The starting design is a 93-residue minibinder that lays two helices against a largely helical face of its target, the ribosomal processing cysteine protease Prp from Eubacteriales.

Target sequence: MRNSRRTVPEIRGIRAVIEKRGETYLGFQTNGHAYFAPSGQDIVCAAVSMISIQTVNAIEALTTSAVTAEVKDGCLTCRLQTDSPEAQLLFKSYELGLNMILQEYGAQYIQIEYREV

Starting binder: SNSAKAIAEYYRSAIKNFIKSLRKQVEEVKEGVKEGEPKKKLRRILLLMRLGVNALEYLAERRPELFSEEELEEVRELAEELKELKEEVEAAQ

Backbone model:
Amino acid sequence: MRNSRRTVPEIRGIRAVIEKRGETYLGFQTNGHAYFAPSGQDIVCAAVSMISIQTVNAIEALTTSAVTAEVKDGCLTCRLQTDSPEAQLLFKSYELGLNMILQEYGAQYIQIEYREV
Amino acid sequence: SNSAKAIAEYYRSAIKNFIKSLRKQVEEVKEGVKEGEPKKKLRRILLLMRLGVNALEYLAERRPELFSEEELEEVRELAEELKELKEEVEAAQ
Repeated sequence: MRNSRRTVPEIRGIRAVIEKRGETYLGFQTNGHAYFAPSGQDIVCAAVSMISIQTVNAIEALTTSAVTAEVKDGCLTCRLQTDSPEAQLLFKSYELGLNMILQEYGAQYIQIEYREV
Repeated sequence: SNSAKAIAEYYRSAIKNFIKSLRKQVEEVKEGVKEGEPKKKLRRILLLMRLGVNALEYLAERRPELFSEEELEEVRELAEELKELKEEVEAAQ
């Protein structure tokens, strides 16, 4: 059967895009549907949103790096403005957390994509 | 102003939704223990809860203005309940 239009809407998991240049982390985007389950039904989506927020605030609070953050259409975007080894470690920690969730729950809950910039 | 307001609202919404999800998950894990769910499954859920509670505690300490008074108290209660819940899961079977 061709792609059926009668399927119910899929439960959308989190889509996270990690922006890199070679091995250097430059930022991330977390999709704007982290809250499309307004009753809080999807703990994975909520947890990923929280670690994204934590990473932005940790870079600002614990490192000499500067980041910019913005929200558009419910998508949180974080971009590194000035680098530091500590910020790179925090981006690696973010990536590790996402991969742990992906490993445990699978692609229906989270998809991690990489973008060369 | 617009961008800062949008970011703050994103943060507040994420906090509110996660607290709701955590409260629901506490009850589901308690029920899972009573019904004999496999520990491996329950530990997986506890891992996500711990990751999120750590983030909530960090944000509550450093950015308390993003929380209502009720939410600040809820975070403290959830953190304590999570410790007790982990003990219940490990003591089961």

Binder helix 1 runs from the target strand at A69–V71 past I53 and M50 to I43. Helix 2 reaches from target M100–Y105 across to Q54 and N57. Every structure and binding outcome here is computed, and none is measured.

The first candidate changes Y to F at position 10 and F to G at position 18, both in helix 1. Y10 rests on target I53, V71 and L76, while F18 covers target I43, A46, A47 and M50. The prediction is a far poorer binder than the incumbent, the best design so far. No reliable pose emerges. Losing the F18 ring plausibly empties a hydrophobic patch, though neither mutation is tested alone.

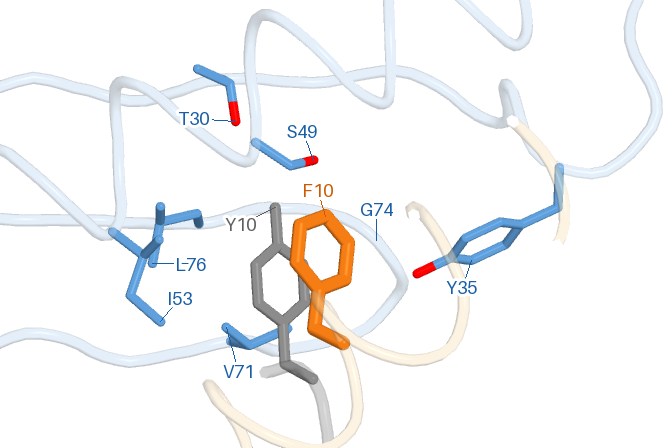
Y to F at position 10 near target I53, V71 and L76, with the old side chain gray, the new one orange and target residues blue. In every panel, a dashed line is a polar contact in that particular model; only those that persist from model to model count as bonds in the text.

Next comes Y to W at position 58 in helix 2, where tyrosine only grazes target Q54, N57, A58, A61 and L62. Predicted binding is much stronger, and this becomes the incumbent. W58 settles against target Q54, N57 and A58. The larger ring probably buries enough surface to outweigh a lost hydrogen bond between binder Y11 and target N57.

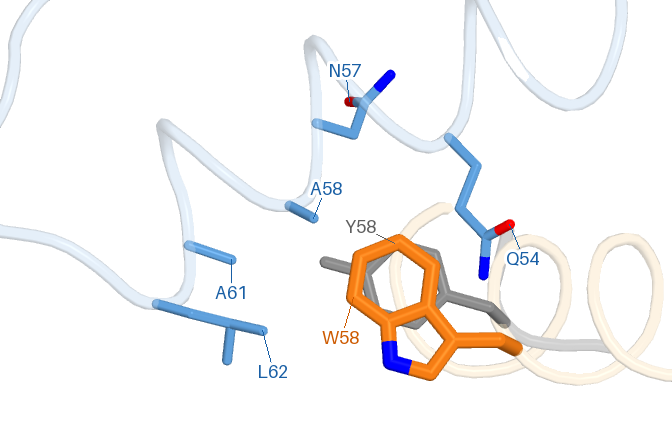
Y to W at position 58, with target Q54, N57, A58, A61 and L62.

L to I at position 22 alters a helix 1 residue lying against target I43. Computed affinity climbs, and the mutation is kept. I22 meets the same residue, so the contacts alone do not explain the gain.

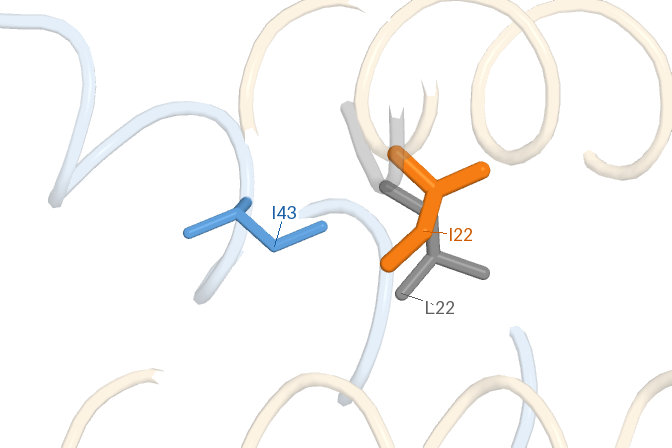
L to I at position 22, beside target I43.

S to D at position 21 comes with L to F at position 48. S21 skims target D42, I43 and A46, while L48 in helix 2 nestles among target I43, V44, A47, I101 and Y105. This candidate is expected to bind far more poorly. D21 puts a negative charge near target D42, and F48 contacts only target I101, E104 and Y105. Repulsion and poorer fit may both contribute, despite a salt bridge gained between binder R44 and target E104.

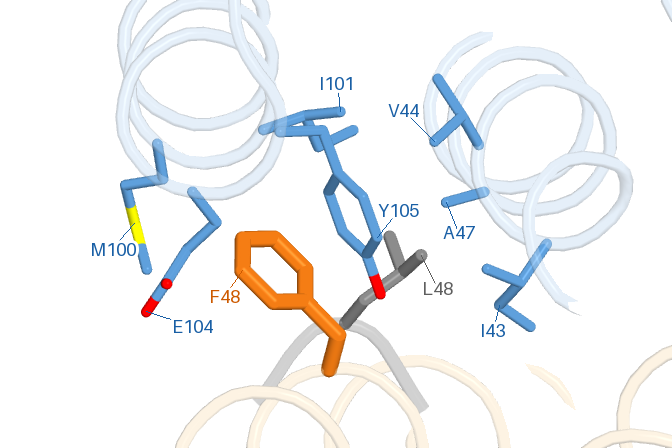
L to F at position 48, among target I43, V44, I101 and Y105.

Another candidate combines S to G at position 3, Y to L at position 11 and L to I at position 47. S3 brushes target A69, Y11 leans on target I53, and L47 meets target E104. Modelled binding is much weaker than the incumbent's. The binder cannot be placed with confidence, leaving the cause unresolved.

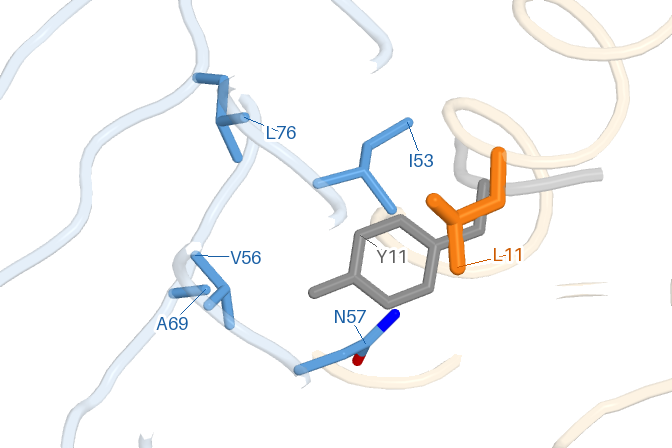
Y to L at position 11, near target I53, V56 and N57.

In helix 1, I to V at position 7 accompanies K to E at position 20. I7 sits on target A69 and E70, and K20 has no lasting target contact. Predicted affinity rises, and both mutations carry forward. V7 keeps the same partners and E20 gains none, so the contacts offer no explanation.

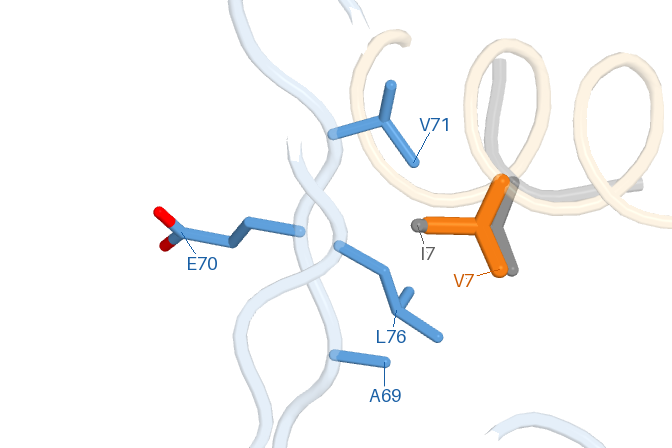
I to V at position 7, with target A69, E70 and V71.

I to A at position 22, A to G at position 55 and R to M at position 63 are tried together. I22 contacts target I43, A55 in helix 2 fits against target M50, I51 and Q54, and loop residue R63 hydrogen-bonds to target N57. The result is predicted to be a much poorer binder. All three replacements make only glancing contact, and binder I15 and L59 lose packing, although Y11 regains its bond to target N57. Loosening at several sites probably adds up.

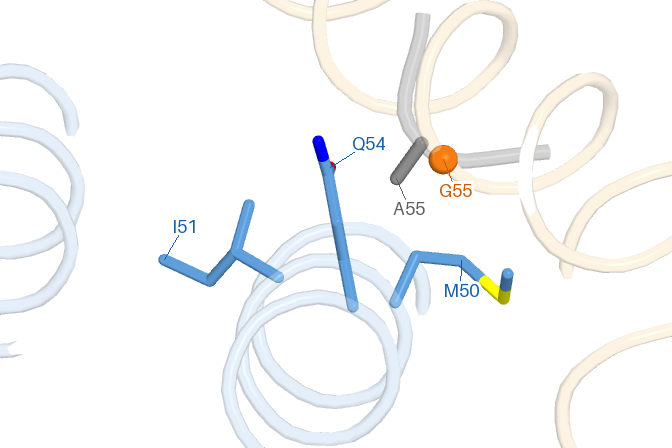
A to G at position 55, facing target M50, I51 and Q54.

A to S at position 55, alone, adds a hydroxyl where alanine meets target M50, I51 and Q54. This variant's computed binding is weaker than the incumbent's. S55 hydrogen-bonds to target Q54 and retains M50 but loses I51. The bond may not repay the cost of burying a polar group.

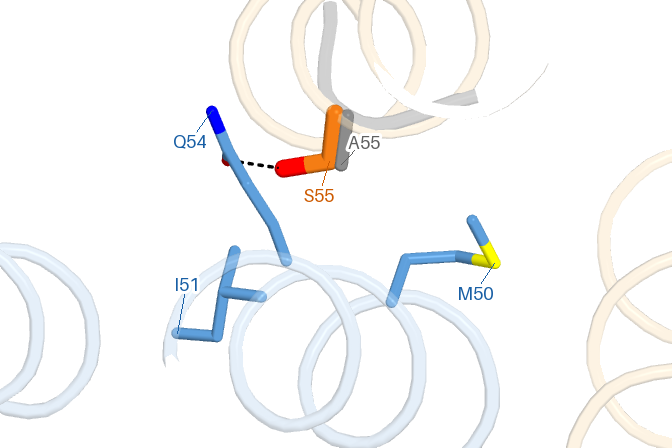
A to S at position 55, facing target M50, I51 and Q54.

Y to L at position 10 replaces the ring lying on target I53, V71 and L76. Predicted affinity drops sharply, and no dependable pose is found. Leucine is probably too short to span this hydrophobic site, and it also lacks tyrosine's hydroxyl.

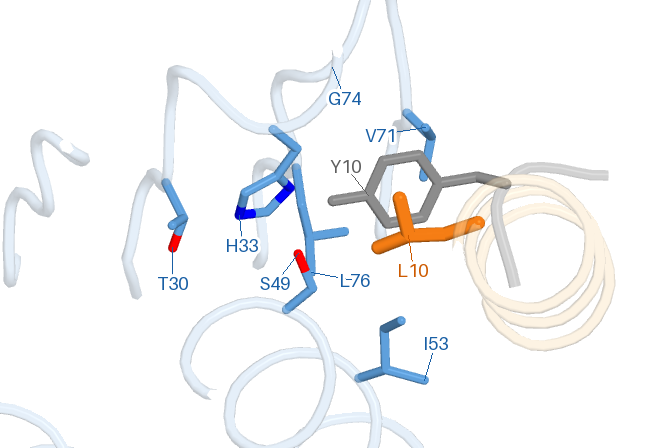
Y to L at position 10, near target I53, V71 and L76.

The next candidate makes I to V at position 15, S to N at position 21 and L to R at position 51. The original residues contact target M50, I43 and I101, respectively. It is modelled as a far poorer binder, with no settled pose. A charge beside hydrophobic target I101 is a plausible cause, but its effect is not isolated.

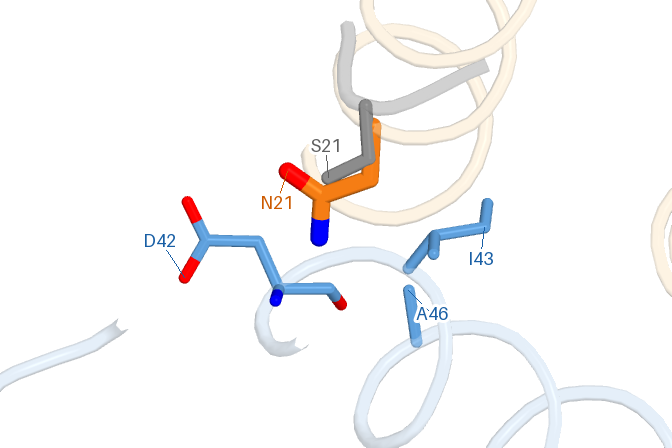
S to N at position 21 near target D42, I43 and A46, with the variant laid onto the earlier design's pose.

S to N at position 3 is paired with W to I at position 58. S3 lightly touches target A69 and E70, while W58 now spreads over target Q54, N57, A58, A61 and L62. Binding is predicted to be much weaker. N3 contacts target E70 and hydrogen-bonds to the A69 backbone, but I58 reaches only target Q54. Losing the broad ring is the likelier cause.

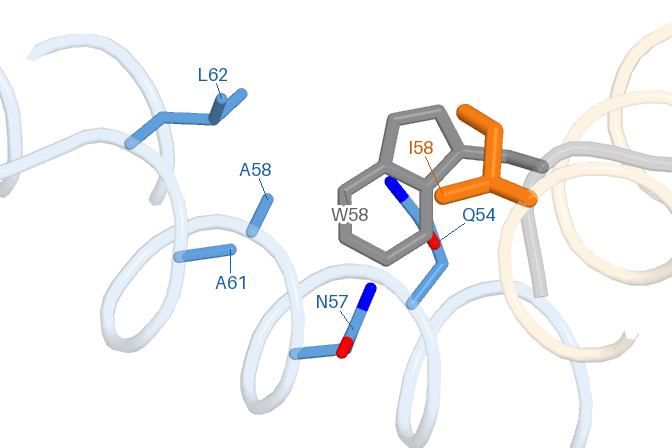
W to I at position 58, with target Q54, N57, A58, A61 and L62.

In helix 2, R to I at position 44 joins L to I at position 51. R44 lies against target E104 and Y105 and hydrogen-bonds to the E104 backbone, and L51 contacts target I101. Computed affinity falls steeply. Binder I44 keeps only packing with target E104, and the new isoleucine at 51 merely grazes the target's own I51. Binder I15, L48 and A55 also lose contacts, suggesting that the disturbance spreads.

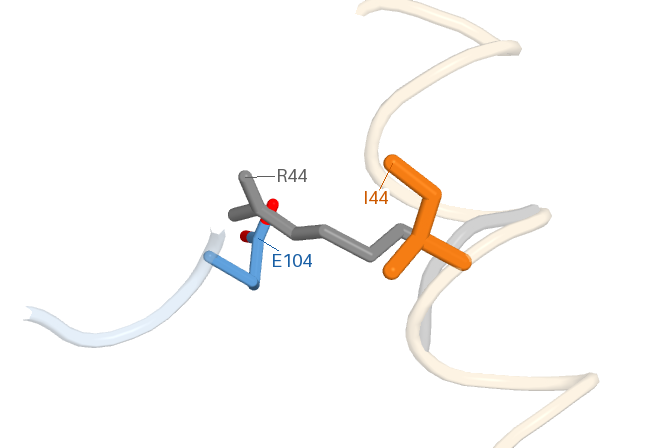
R to I at position 44 beside target E104, with the old binder laid onto the new pose.

S to A at position 21 removes the hydroxyl from a residue now resting on target I43. The prediction is a poorer binder than the incumbent. A21 contacts target D42 and I43, and binder L51 gains target I51. However, binder I15 leaves target M50 and L48 leaves target I43 and V44, which may outweigh those gains.

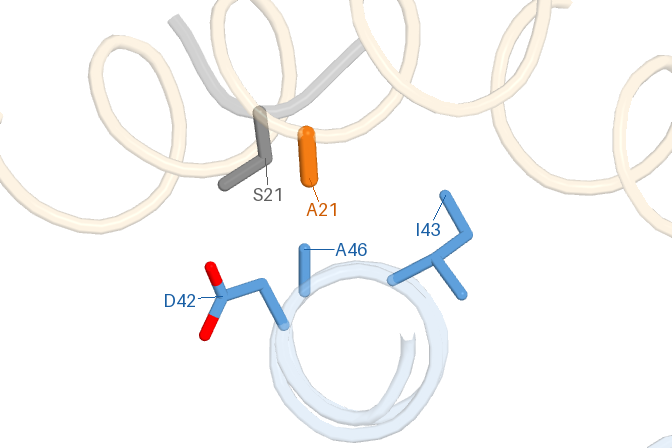
S to A at position 21, near target D42, I43 and A46.

S to N at position 3 returns alone, where serine skims target A69 and E70. Modelled binding is on par with that of the incumbent, which stays. N3 again contacts target E70 and bonds to the A69 backbone, perhaps too near solvent to help. This points to the loss of W58 as the problem in the earlier pair.

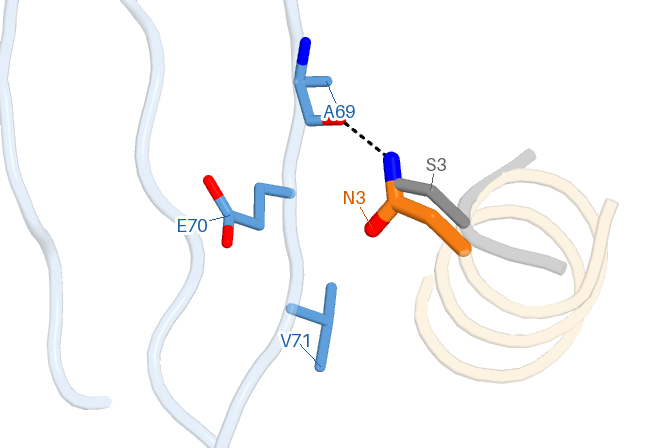
S to N at position 3, with target A69, E70 and V71.

One candidate combines S to A at position 21, L to P at position 48 and A to S at position 55. S21 contacts target I43; L48 meets target I43, V44, A47, I101 and Y105; and A55 faces target M50, I51 and Q54. Predicted affinity climbs, and all three mutations are kept. A21 stays on target I43, P48 retains target I43, V44 and Y105, and S55 bonds to target Q54 without losing I51. Binder M49 also reaches target I43. The mutations at 21 and 55 each fare worse alone, so proline may reshape helix 2 to suit them, but it is never tested separately.

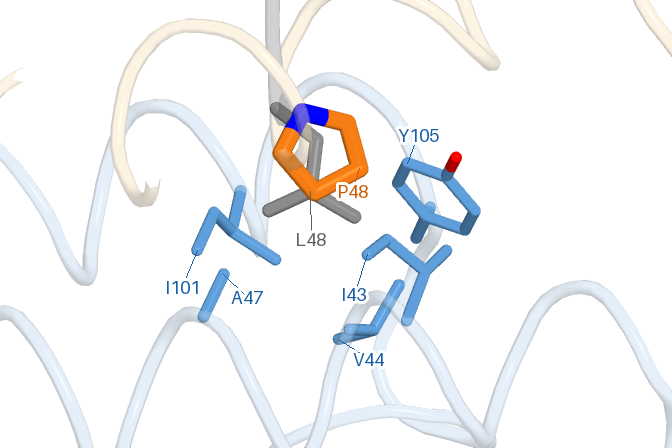
L to P at position 48, among target I43, V44, A47, I101 and Y105.

L to A at position 47 and L to V at position 59 shorten two helix 2 side chains. L47 lies on target M100 and E104, and L59 on target I53 and N57. This is expected to be a far poorer binder. Binder A47 scarcely reaches target E104, V59 contacts target I53 and Q54, and P48 loses target V44. Reduced hydrophobic burial probably accounts for the drop.

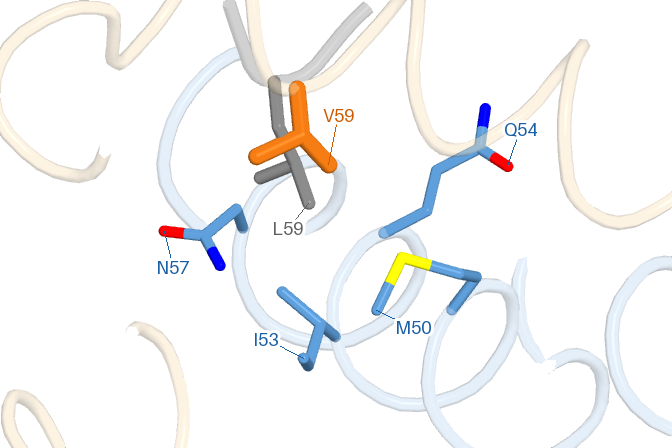
L to V at position 59, near target M50, I53, Q54 and N57.

The best design overall carries V7, E20, A21, I22, P48, S55 and W58. It has a confidently modelled interface and is predicted to bind far better than the start.

Final binder: SNSAKAVAEYYRSAIKNFIEAIRKQVEEVKEGVKEGEPKKKLRRILLPMRLGVNSLEWLAERRPELFSEEELEEVRELAEELKELKEEVEAAQ

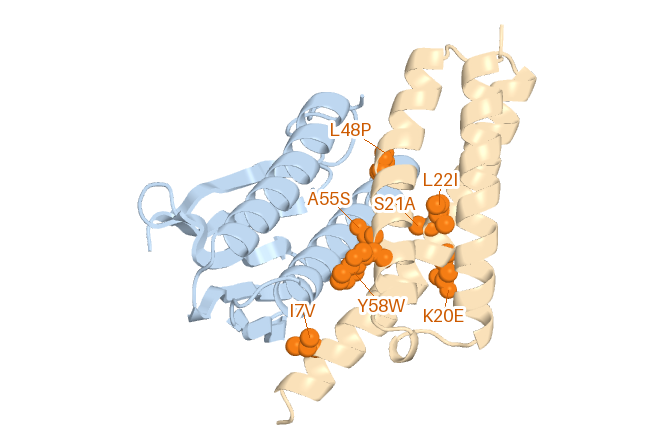
The final complex, with the target pale blue, the binder pale orange and side chains that differ from the start as orange spheres.

Against this target, the predictions favor broad aromatic and aliphatic coverage. The clearest cases are binder W58 across target Q54, N57, A58, A61 and L62, and binder Y10 on target I53, V71 and L76. Evidence from combined mutations also supports keeping F18 over target I43–M50, leucines at 47, 51 and 59, and hydrogen-bonding arginines at 44 and 63. Isoleucine is preferred to leucine at 22, against target I43.

Small residues suit binder positions 21 and 55, but the choice depends on context: A21 and S55 are favored only in combination with P48. The predictions argue against shrinking the large contact residues and, more tentatively, against placing an acid beside target D42 or a charge against target I101. They do not reward an extra hydrogen bond by itself, especially when packing is lost in exchange.